The target was V-set and immunoglobulin domain-containing protein 4.

Target sequence: GSTGSRPILEVPESVTGPWRGDVNLPCTYDPLQGYTQVLVRWLVQRGSDPVTIFLRDSSGDHIQQAQYQGRLHVSHRVPGDVSLQLSTLEMDDRSHYTCEVTWQTPDGNQVVRDRITELRVQK

Starting nanobody, numbered sequentially along the chain: QVQLVESGGGLVQPGRSLRLSCAASGYTYDISLMAWYRQAPGKQRELVASILIVGLTNYADSVKGRFTISRDNGKNTVYLQMNSLKPEDTAVYYCNVNNRDYWGQGTQVTVSS

A model of the two together, with the target as the first chain:
């Protein structure tokens, strides 16, 4: 039913990582039979505007912002894990990060879910 | 605030075409999923077509080959080209973004001889 409808994205409310260190922003879901992941986006809040920094589609993974090139990876290790790993943290990385996942359902429809995590950077 | 404004509906004869458009305002980013739904009197609202930001589309079986969904990513605007219209296509048409449970006023499409 609509209450408890899956897939449900699980993210923490906030994560703190060390300046010049590495951090993981968890984003996971329990895969459902017949639901096929077709799009993953990560977005970062830049002032009033969210900006796409990562996109995974049928053609592969795409880092969408130059400042993240070489520092950003999104998990492929297990089904349902699309966590973002960010290395060599900068103070400008402090923001709200949105994990957005889209699935195709068994009946051919599409479902989008998103959740937000605040990243804090500690000196 | 977010607003959805549908347009392009009308009264047409069977076999004719209409083009619907929907502007999603109040968004500051590109929307991942845009869709058209329709609701005929006494029936539940049903999905007609959907399109992802990357261009992947999906259609209800009843409209495949006759309707085409498209979008302008820079403007958060979605379109529905409806060809070979049938009386069974008569409904109020609504656009929707990211499966959110909010809706505009819709646009009426009536197919009648």
């Amino acid at each position: 039913g609509s209450t408890g409808s899956r897939p449900i994205l699980e993210v923490p409310e906030s994560v703190t990582g060390p300046w010049r260190g590495d951090v993981n922003l968890p984003c996971t879901y329990d895969p459902l039979q017949g639901y096929t992941q077709v799009l993953v986006r990560w977005l970062v809040q830049r002032g009033s505007d969210p900006v796409t920094i990562f996109l995974r589609d049928s053609s592969g993974d795409h880092i969408q912002q130059a400042q993240y090139q070489g520092r950003l990876h999104v998990s492929h290790r297990v089904p349902g894990d699309v966590s973002l790993q960010l290395s060599t943290l900068e103070m400008d990385d402090r923001s709200h990060y949105t994990c957005e996942v889209t699935w195709q359902t068994p009946d051919g429809n599409q479902v989008v879910r998103d959740r937000i995590t605040e990243l804090r950077v500690q000196k | 605030q977010v607003q959805l404004v549908e347009s392009g509906g009308g009264l047409v004869q069977p076999g004719r075409s209409l083009r619907l458009s929907c502007a999603a305002s109040g968004y500051t980013y590109d929307i991942s999923l845009m869709a058209w739904y329709r609701q005929a009197p006494g029936k539940q609202r049903e999905l007609v077509a959907s399109i992802l930001i990357v261009g992947l589309t999906n259609y209800a079986d009843s409209v495949k080959g006759r309707f085409t969904i498209s979008r302008d990513n820079g403007k958060n605007t979605v379109y529905l080209q409806m060809n070979s219209l049938k009386p069974e296509d008569t409904a109020v048409y609504y656009c929707n973004v990211n499966n959110r449970d909010y809706w505009g006023q819709g646009t009426q499409v009536t197919v009648s001889s």

All structures and effects described here were computed, and none was measured by experiment.

## Mutant 1

Tyr29→Ile/Leu33→Asp altered two CDR1 residues: Tyr29 lay against target Pro50, and Leu33 against target Gln110 and Val112. Predicted affinity fell sharply from that of the starting design, which remained the baseline. No reliable binding mode emerged, but a carboxylate would probably be costly to bury against the target's valine.

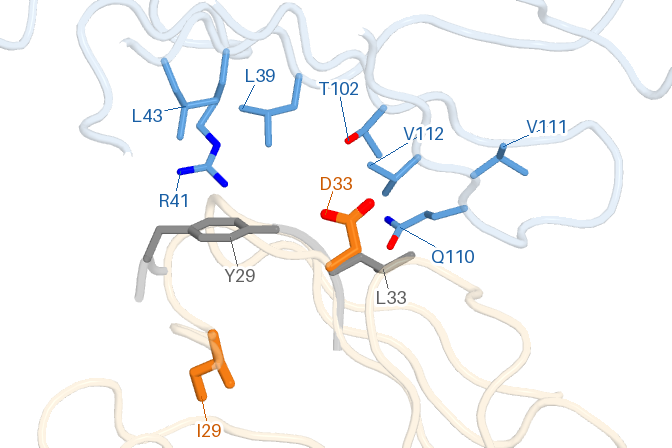
Leu33→Asp and Tyr29→Ile laid onto the baseline pose near target Leu43, Gln110 and Val112, with old side chains gray, new ones orange and target residues blue. Dashes in these pictures mark polar contacts in a single prediction; the discussion ignores those that don't recur across predictions.

## Mutant 2

Tyr29→Ile/Ser32→Tyr/Leu33→Tyr changed the same two packing residues along with Ser32, which hydrogen-bonded to target Arg41 and Glu100. This mutant was expected to be a far weaker binder than the baseline. Its placement was uncertain, though two adjacent tyrosines may have been too bulky for the space a serine and a leucine had filled.

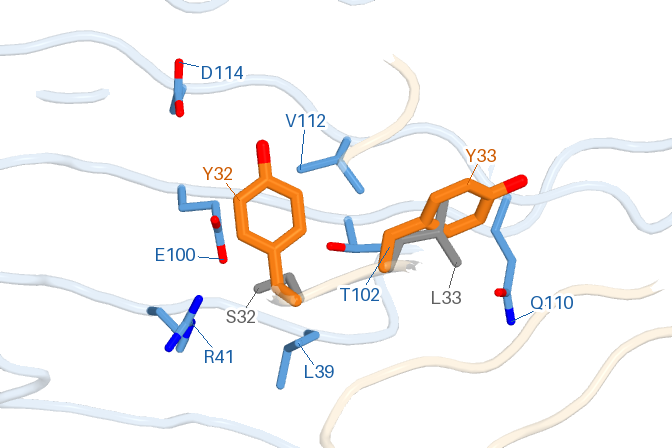
Ser32→Tyr and Leu33→Tyr superposed on the baseline pose, with target Arg41, Glu100, Gln110 and Val112.

## Mutant 3

Thr28→Trp/Ser50→Lys replaced a CDR1 threonine touching target Asp49 and a CDR2 serine hydrogen-bonded to target Gln110. The pair was expected to reduce affinity greatly. The complex could not be modelled with confidence; a long lysine would plausibly miss the serine's short-range bond, although the tryptophan could also have contributed.

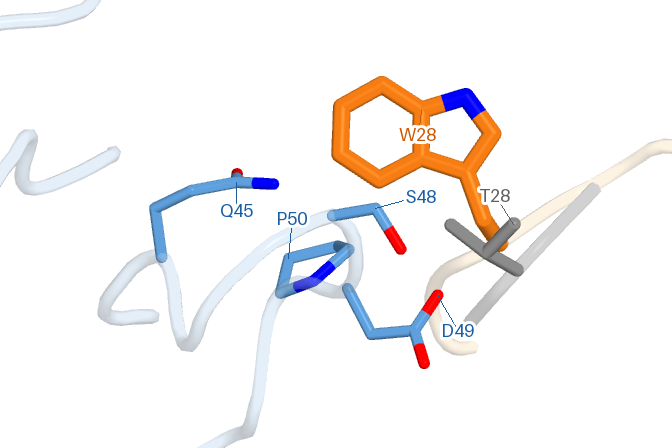
Thr28→Trp beside target Gln45, Asp49 and Pro50.

## Mutant 4

In Ser32→Tyr/Arg100→Trp, the serine had bonded to target Arg41 and Glu100, and the CDR3 arginine had formed a salt bridge with target Asp114. Predicted affinity decreased steeply, and no dependable pose remained. Both changes put aromatic rings opposite charged target residues, probably sacrificing two polar anchors at once.

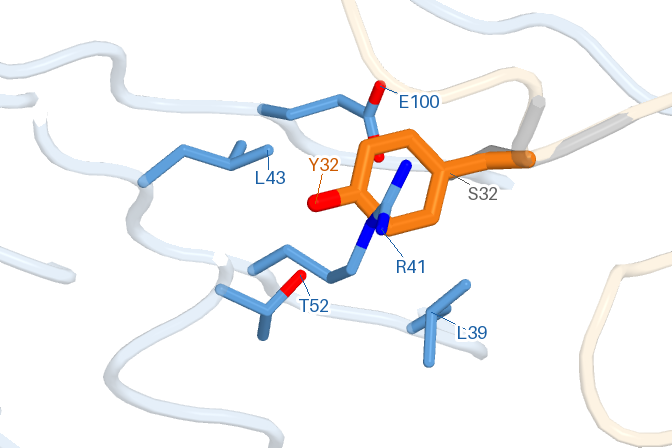
Ser32→Tyr laid onto the baseline pose near target Leu39, Arg41 and Glu100.

## Mutant 5

Ser50→Arg/Ile53→Tyr changed CDR2, where Ser50 bonded to target Gln110 and Ile53 only grazed target Leu39 and Arg41. The result was expected to be a much weaker binder. New contacts could not be assigned, but as with lysine, a long cation may not have fitted at position 50.

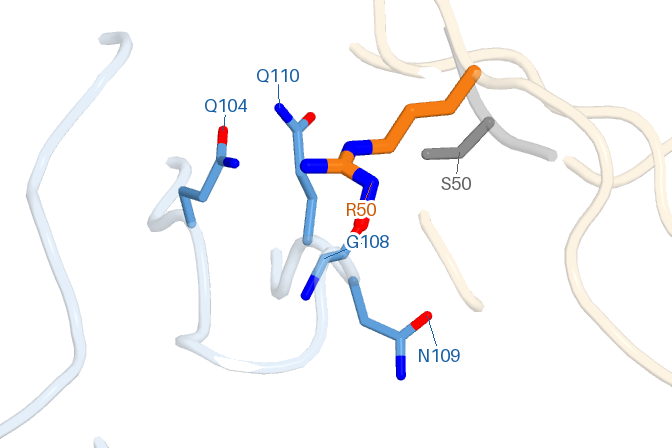
Ser50→Arg with target Gln104, Asn109 and Gln110.

## Mutant 6

Thr28→Asp/Ser50→Thr/Leu52→Asp replaced the threonine beside target Asp49, the serine bonded to target Gln110, and a leucine resting on target Thr102 and Gln110. A large decrease in predicted affinity followed, with no trustworthy pose. Binder Asp28 may have repelled the target's aspartate, while Asp52 would have given up nonpolar packing. The effect of the milder threonine change could not be separated from these.

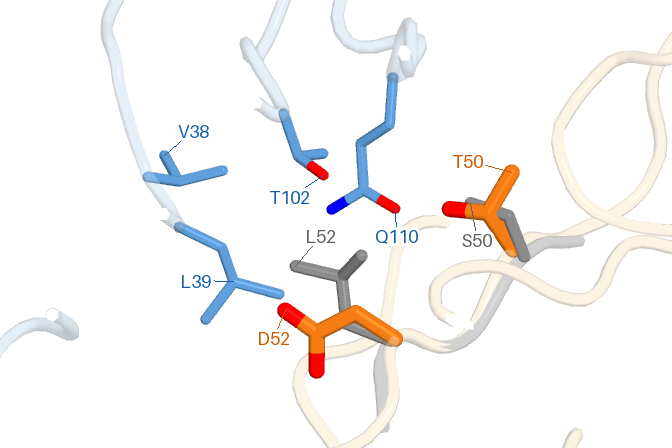
Leu52→Asp and Ser50→Thr superposed on the baseline pose near target Val38, Thr102 and Gln110.

## Mutant 7

Ile31→Pro/Leu56→Asn/Asn58→Ile involved an isoleucine that brushed target Arg41, a leucine lying against target Val38, and an asparagine bonded to the backbone of target Gly108. Together the changes were expected to enhance affinity, and all three entered the baseline.

Binder Pro31 still only brushed the arginine, Asn56 had no persistent contact, and Ile58 leaned on target Gln110. That packing may have helped, but with two earlier interactions lost, the contacts did not readily explain the gain.

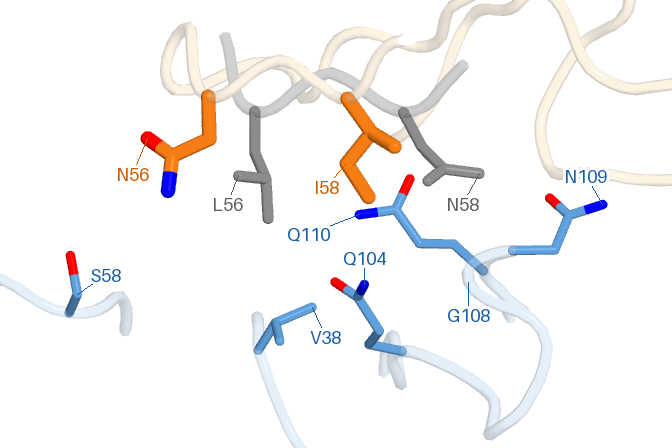
Asn58→Ile and Leu56→Asn with target Val38, Gly108 and Gln110.

## Mutant 8

Thr28→Tyr/Ser32→Asp/Asn98→Trp changed the neighbour of target Asp49, the partner of target Arg41 and Glu100, and a CDR3 asparagine touching target Val112. Predicted affinity dropped far below the new baseline's. The binding geometry was unresolved, but Asp32 could have been repelled by the target's glutamate, and Trp98 could have crowded its valine.

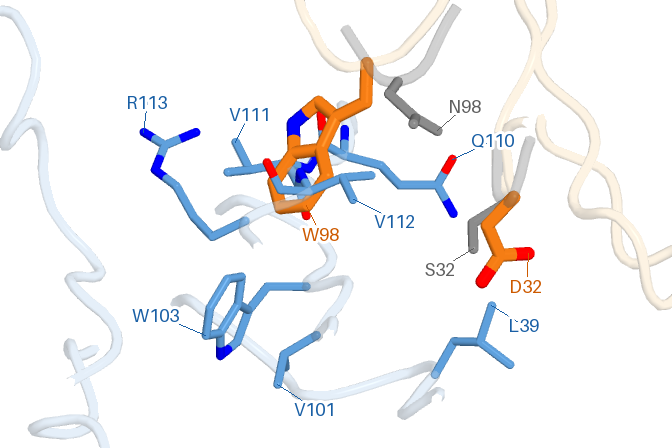
Ser32→Asp and Asn98→Trp laid onto the baseline pose near target Leu39, Gln110 and Val112.

## Mutant 9

In Thr28→His/Pro31→Trp/Ile58→Thr, the old residues had respectively touched target Asp49, grazed target Arg41 and leaned on target Gln110. This mutant was expected to be a stronger binder and became the baseline.

Binder His28 made a hydrogen bond to target Asp49 involving backbone, and the unchanged binder Asn98 gained one to target Glu100. Trp31 hardly touched the arginine despite its size, and Thr58 only skimmed target Gln104, Gly108 and Gln110. The added bonds suggested a subtly better seating of the loops, which could not be credited to any single change.

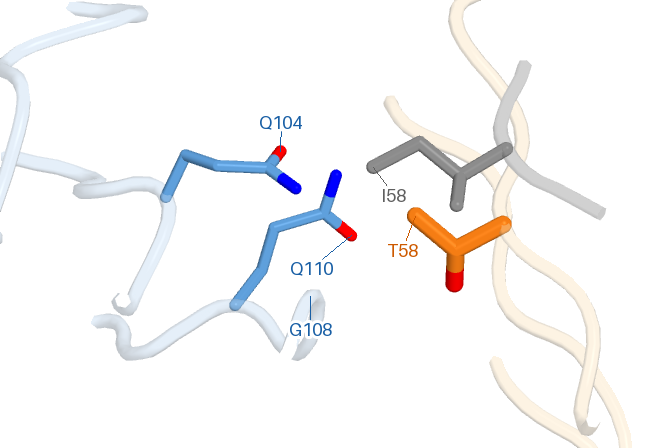
Ile58→Thr beside target Gln104, Gly108 and Gln110.

## Mutant 10

Asp30→Trp/Ser32→Lys/Arg100→Lys replaced an aspartate with a backbone hydrogen bond to target Arg41, the serine bonded to target Arg41 and Glu100, and the arginine paired with target Asp114. The combination was expected to reduce affinity severely and gave no convincing pose. Since Lys100 kept its charge, a likelier cause was Lys32 beside the target's arginine, or the bulk of Trp30.

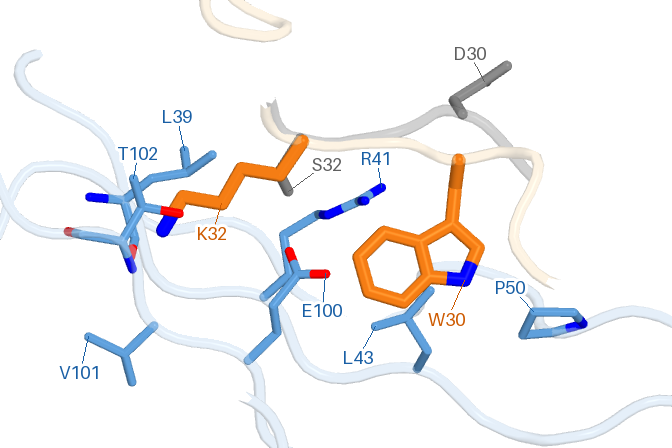
Ser32→Lys and Asp30→Trp superposed on the baseline pose near target Arg41, Pro50 and Glu100.

## Mutant 11

Tyr29→Phe/Ser50→Gly changed two hydroxyl-bearing residues. In this baseline Tyr29 hydrogen-bonded to target Arg41 and Glu100 and packed against target Arg41, Leu43 and Pro50, while Ser50 bonded to target Gln110. Predicted affinity decreased greatly, and the nanobody could not be placed reliably. Neither change added bulk or charge, which suggested that one or both hydroxyls mattered, although glycine might also have loosened CDR2.

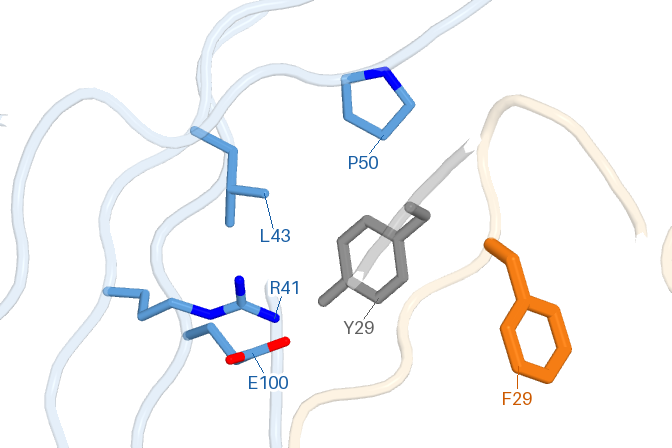
Tyr29→Phe laid onto the baseline pose among target Arg41, Leu43, Pro50 and Glu100.

## Mutant 12

Tyr27→Trp/Tyr29→Gly/Asn99→Tyr altered a tyrosine lying on target Asp49 and Pro50, the tyrosine bonded to target Arg41 and Glu100, and an asparagine bonded to the backbone of target Gln110 and Val112. A far weaker binder was expected. No clear pose was available, but glycine removed both ring and hydroxyl, and Tyr99 may have been too large to sit against the target strand.

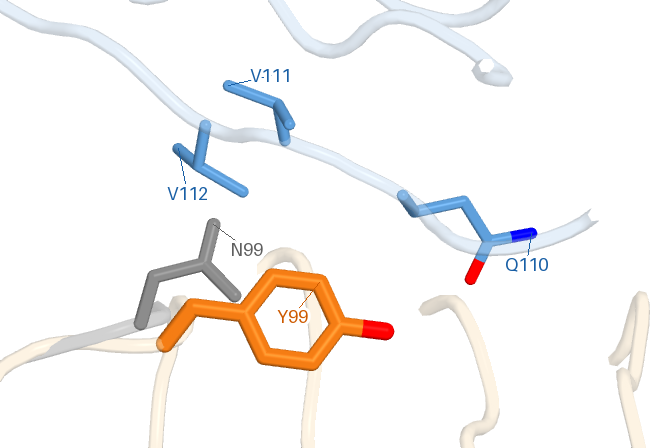
Asn99→Tyr superposed on the baseline pose along target Gln110, Val111 and Val112.

## Mutant 13

In Tyr29→Asp/Asn98→Asp/Arg100→Asn, the first two residues had both bonded to target Glu100, and the third had paired with target Asp114. These changes were expected to reduce affinity drastically, leaving the pose undefined. Electrostatics offered a likely reason, since two acids were added and a cation removed opposite acidic target residues.

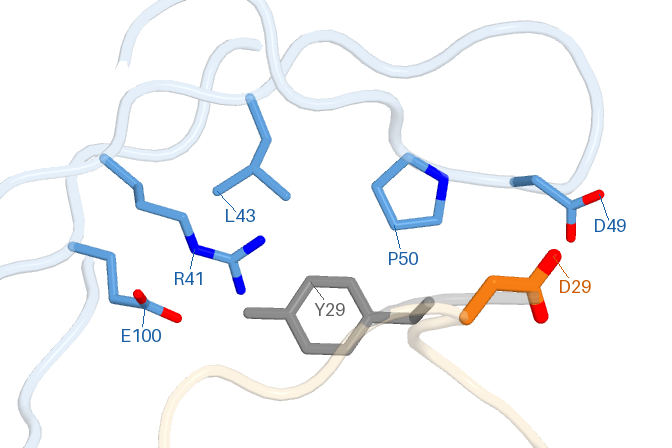
Tyr29→Asp with target Arg41, Leu43, Pro50 and Glu100.

## Mutant 14

Leu33→Phe/Ile53→Val/Asn98→Arg replaced the leucine on target Gln110 and Val112, the isoleucine grazing target Leu39 and Arg41, and the asparagine contacting target Glu100 and Val112. Predicted affinity was much lower than the baseline's. Without a credible pose the cause was uncertain, but two larger side chains may have competed for room around the target's valine.

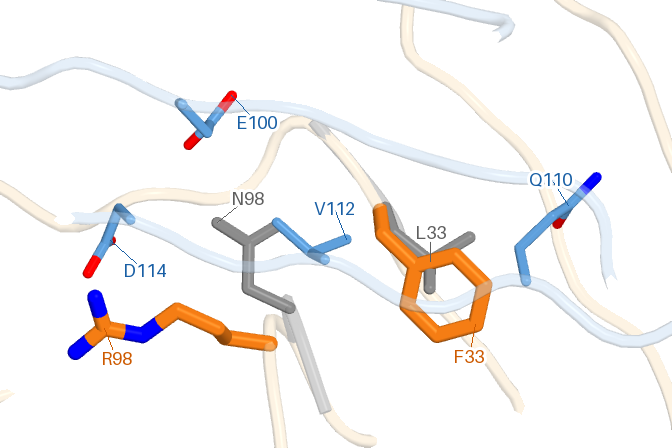
Asn98→Arg and Leu33→Phe laid onto the baseline pose near target Glu100, Gln110 and Val112.

## Mutant 15

Tyr29→Thr/Ser32→Lys changed the two CDR1 residues that each bonded to target Arg41 and Glu100. The mutant was expected to bind far more weakly, and its contacts could not be established. Threonine was probably too short to reach that charged pair, and lysine too long for the serine's place.

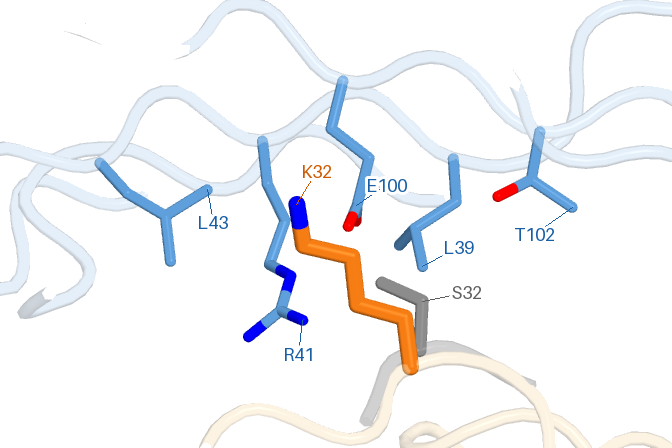
Ser32→Lys superposed on the baseline pose near target Leu39, Arg41 and Glu100.

## Mutant 16

Thr58→Asn/Asn99→Ser replaced the threonine skimming target Gln104, Gly108 and Gln110, and the asparagine bonded to the backbone of target Gln110 and Val112. Predicted affinity increased, and both changes were kept.

Binder Asn58, the starting residue, recovered its bond to the backbone of target Gly108. Ser99 touched target Val111 and kept the backbone bond to target Val112, but not the one to target Gln110, which also lost its packing with binder Leu52. The restored bond and a compact residue against the strand may have outweighed those losses.

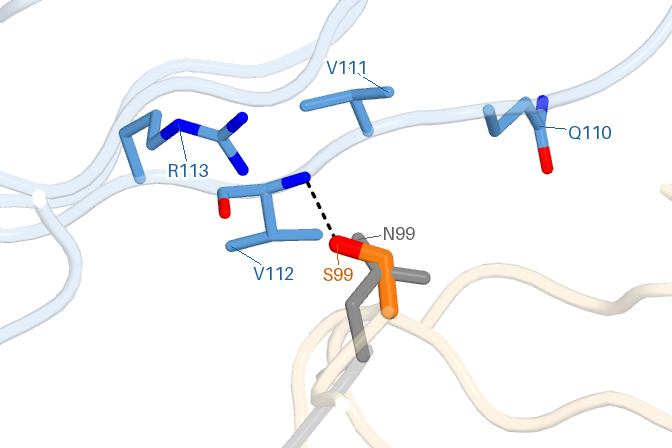
Asn99→Ser alongside target Gln110, Val111 and Val112.

## The resulting design

Mutant 16 was the best design, with a predicted affinity far above that of the starting nanobody. Its net changes were Thr28→His/Ile31→Trp/Leu56→Asn/Asn99→Ser.

Final sequence: QVQLVESGGGLVQPGRSLRLSCAASGYHYDWSLMAWYRQAPGKQRELVASILIVGNTNYADSVKGRFTISRDNGKNTVYLQMNSLKPEDTAVYYCNVNSRDYWGQGTQVTVSS

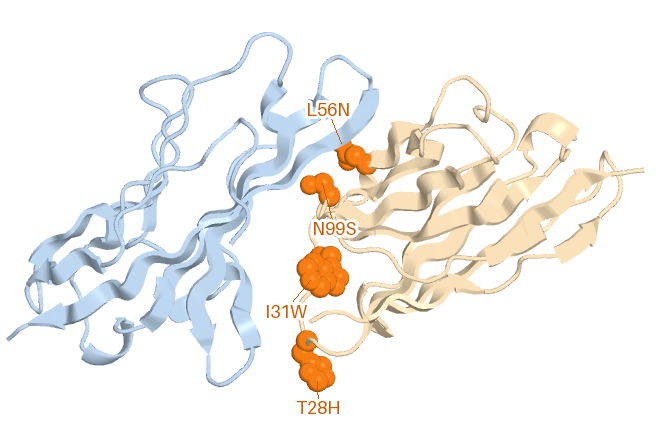
The final complex, with the target pale blue, the binder pale orange and side chains that differ from the start as orange spheres.

## What the target wanted

The predictions favored preserving a closely fitted, largely polar interface across the target's strands, although every mutant combined changes, so individual preferences remained inferences. In CDR1 they favored hydroxyl-bearing Tyr29 and small Ser32 against target Arg41 and Glu100, supported by a backbone bond at binder Asp30, and aliphatic Leu33 against target Gln110 and Val112. In CDR2, Ser50 and Asn58 supplied hydrogen bonds to target Gln110 and Gly108, while Val54 and framework Leu47 added packing. CDR3 was best served by neutral Asn98 at target Glu100, a small polar residue at position 99 against the strand backbone, and Arg100 opposite target Asp114.

Predicted gains came with changes at binder positions 28, 31, 56, 58 and 99, mostly lightly engaged sites. The predictions argued against replacing Tyr29, against bulk or charge at binder positions 32, 33, 50 and 98, and against adding acids opposite target Asp49 or Glu100.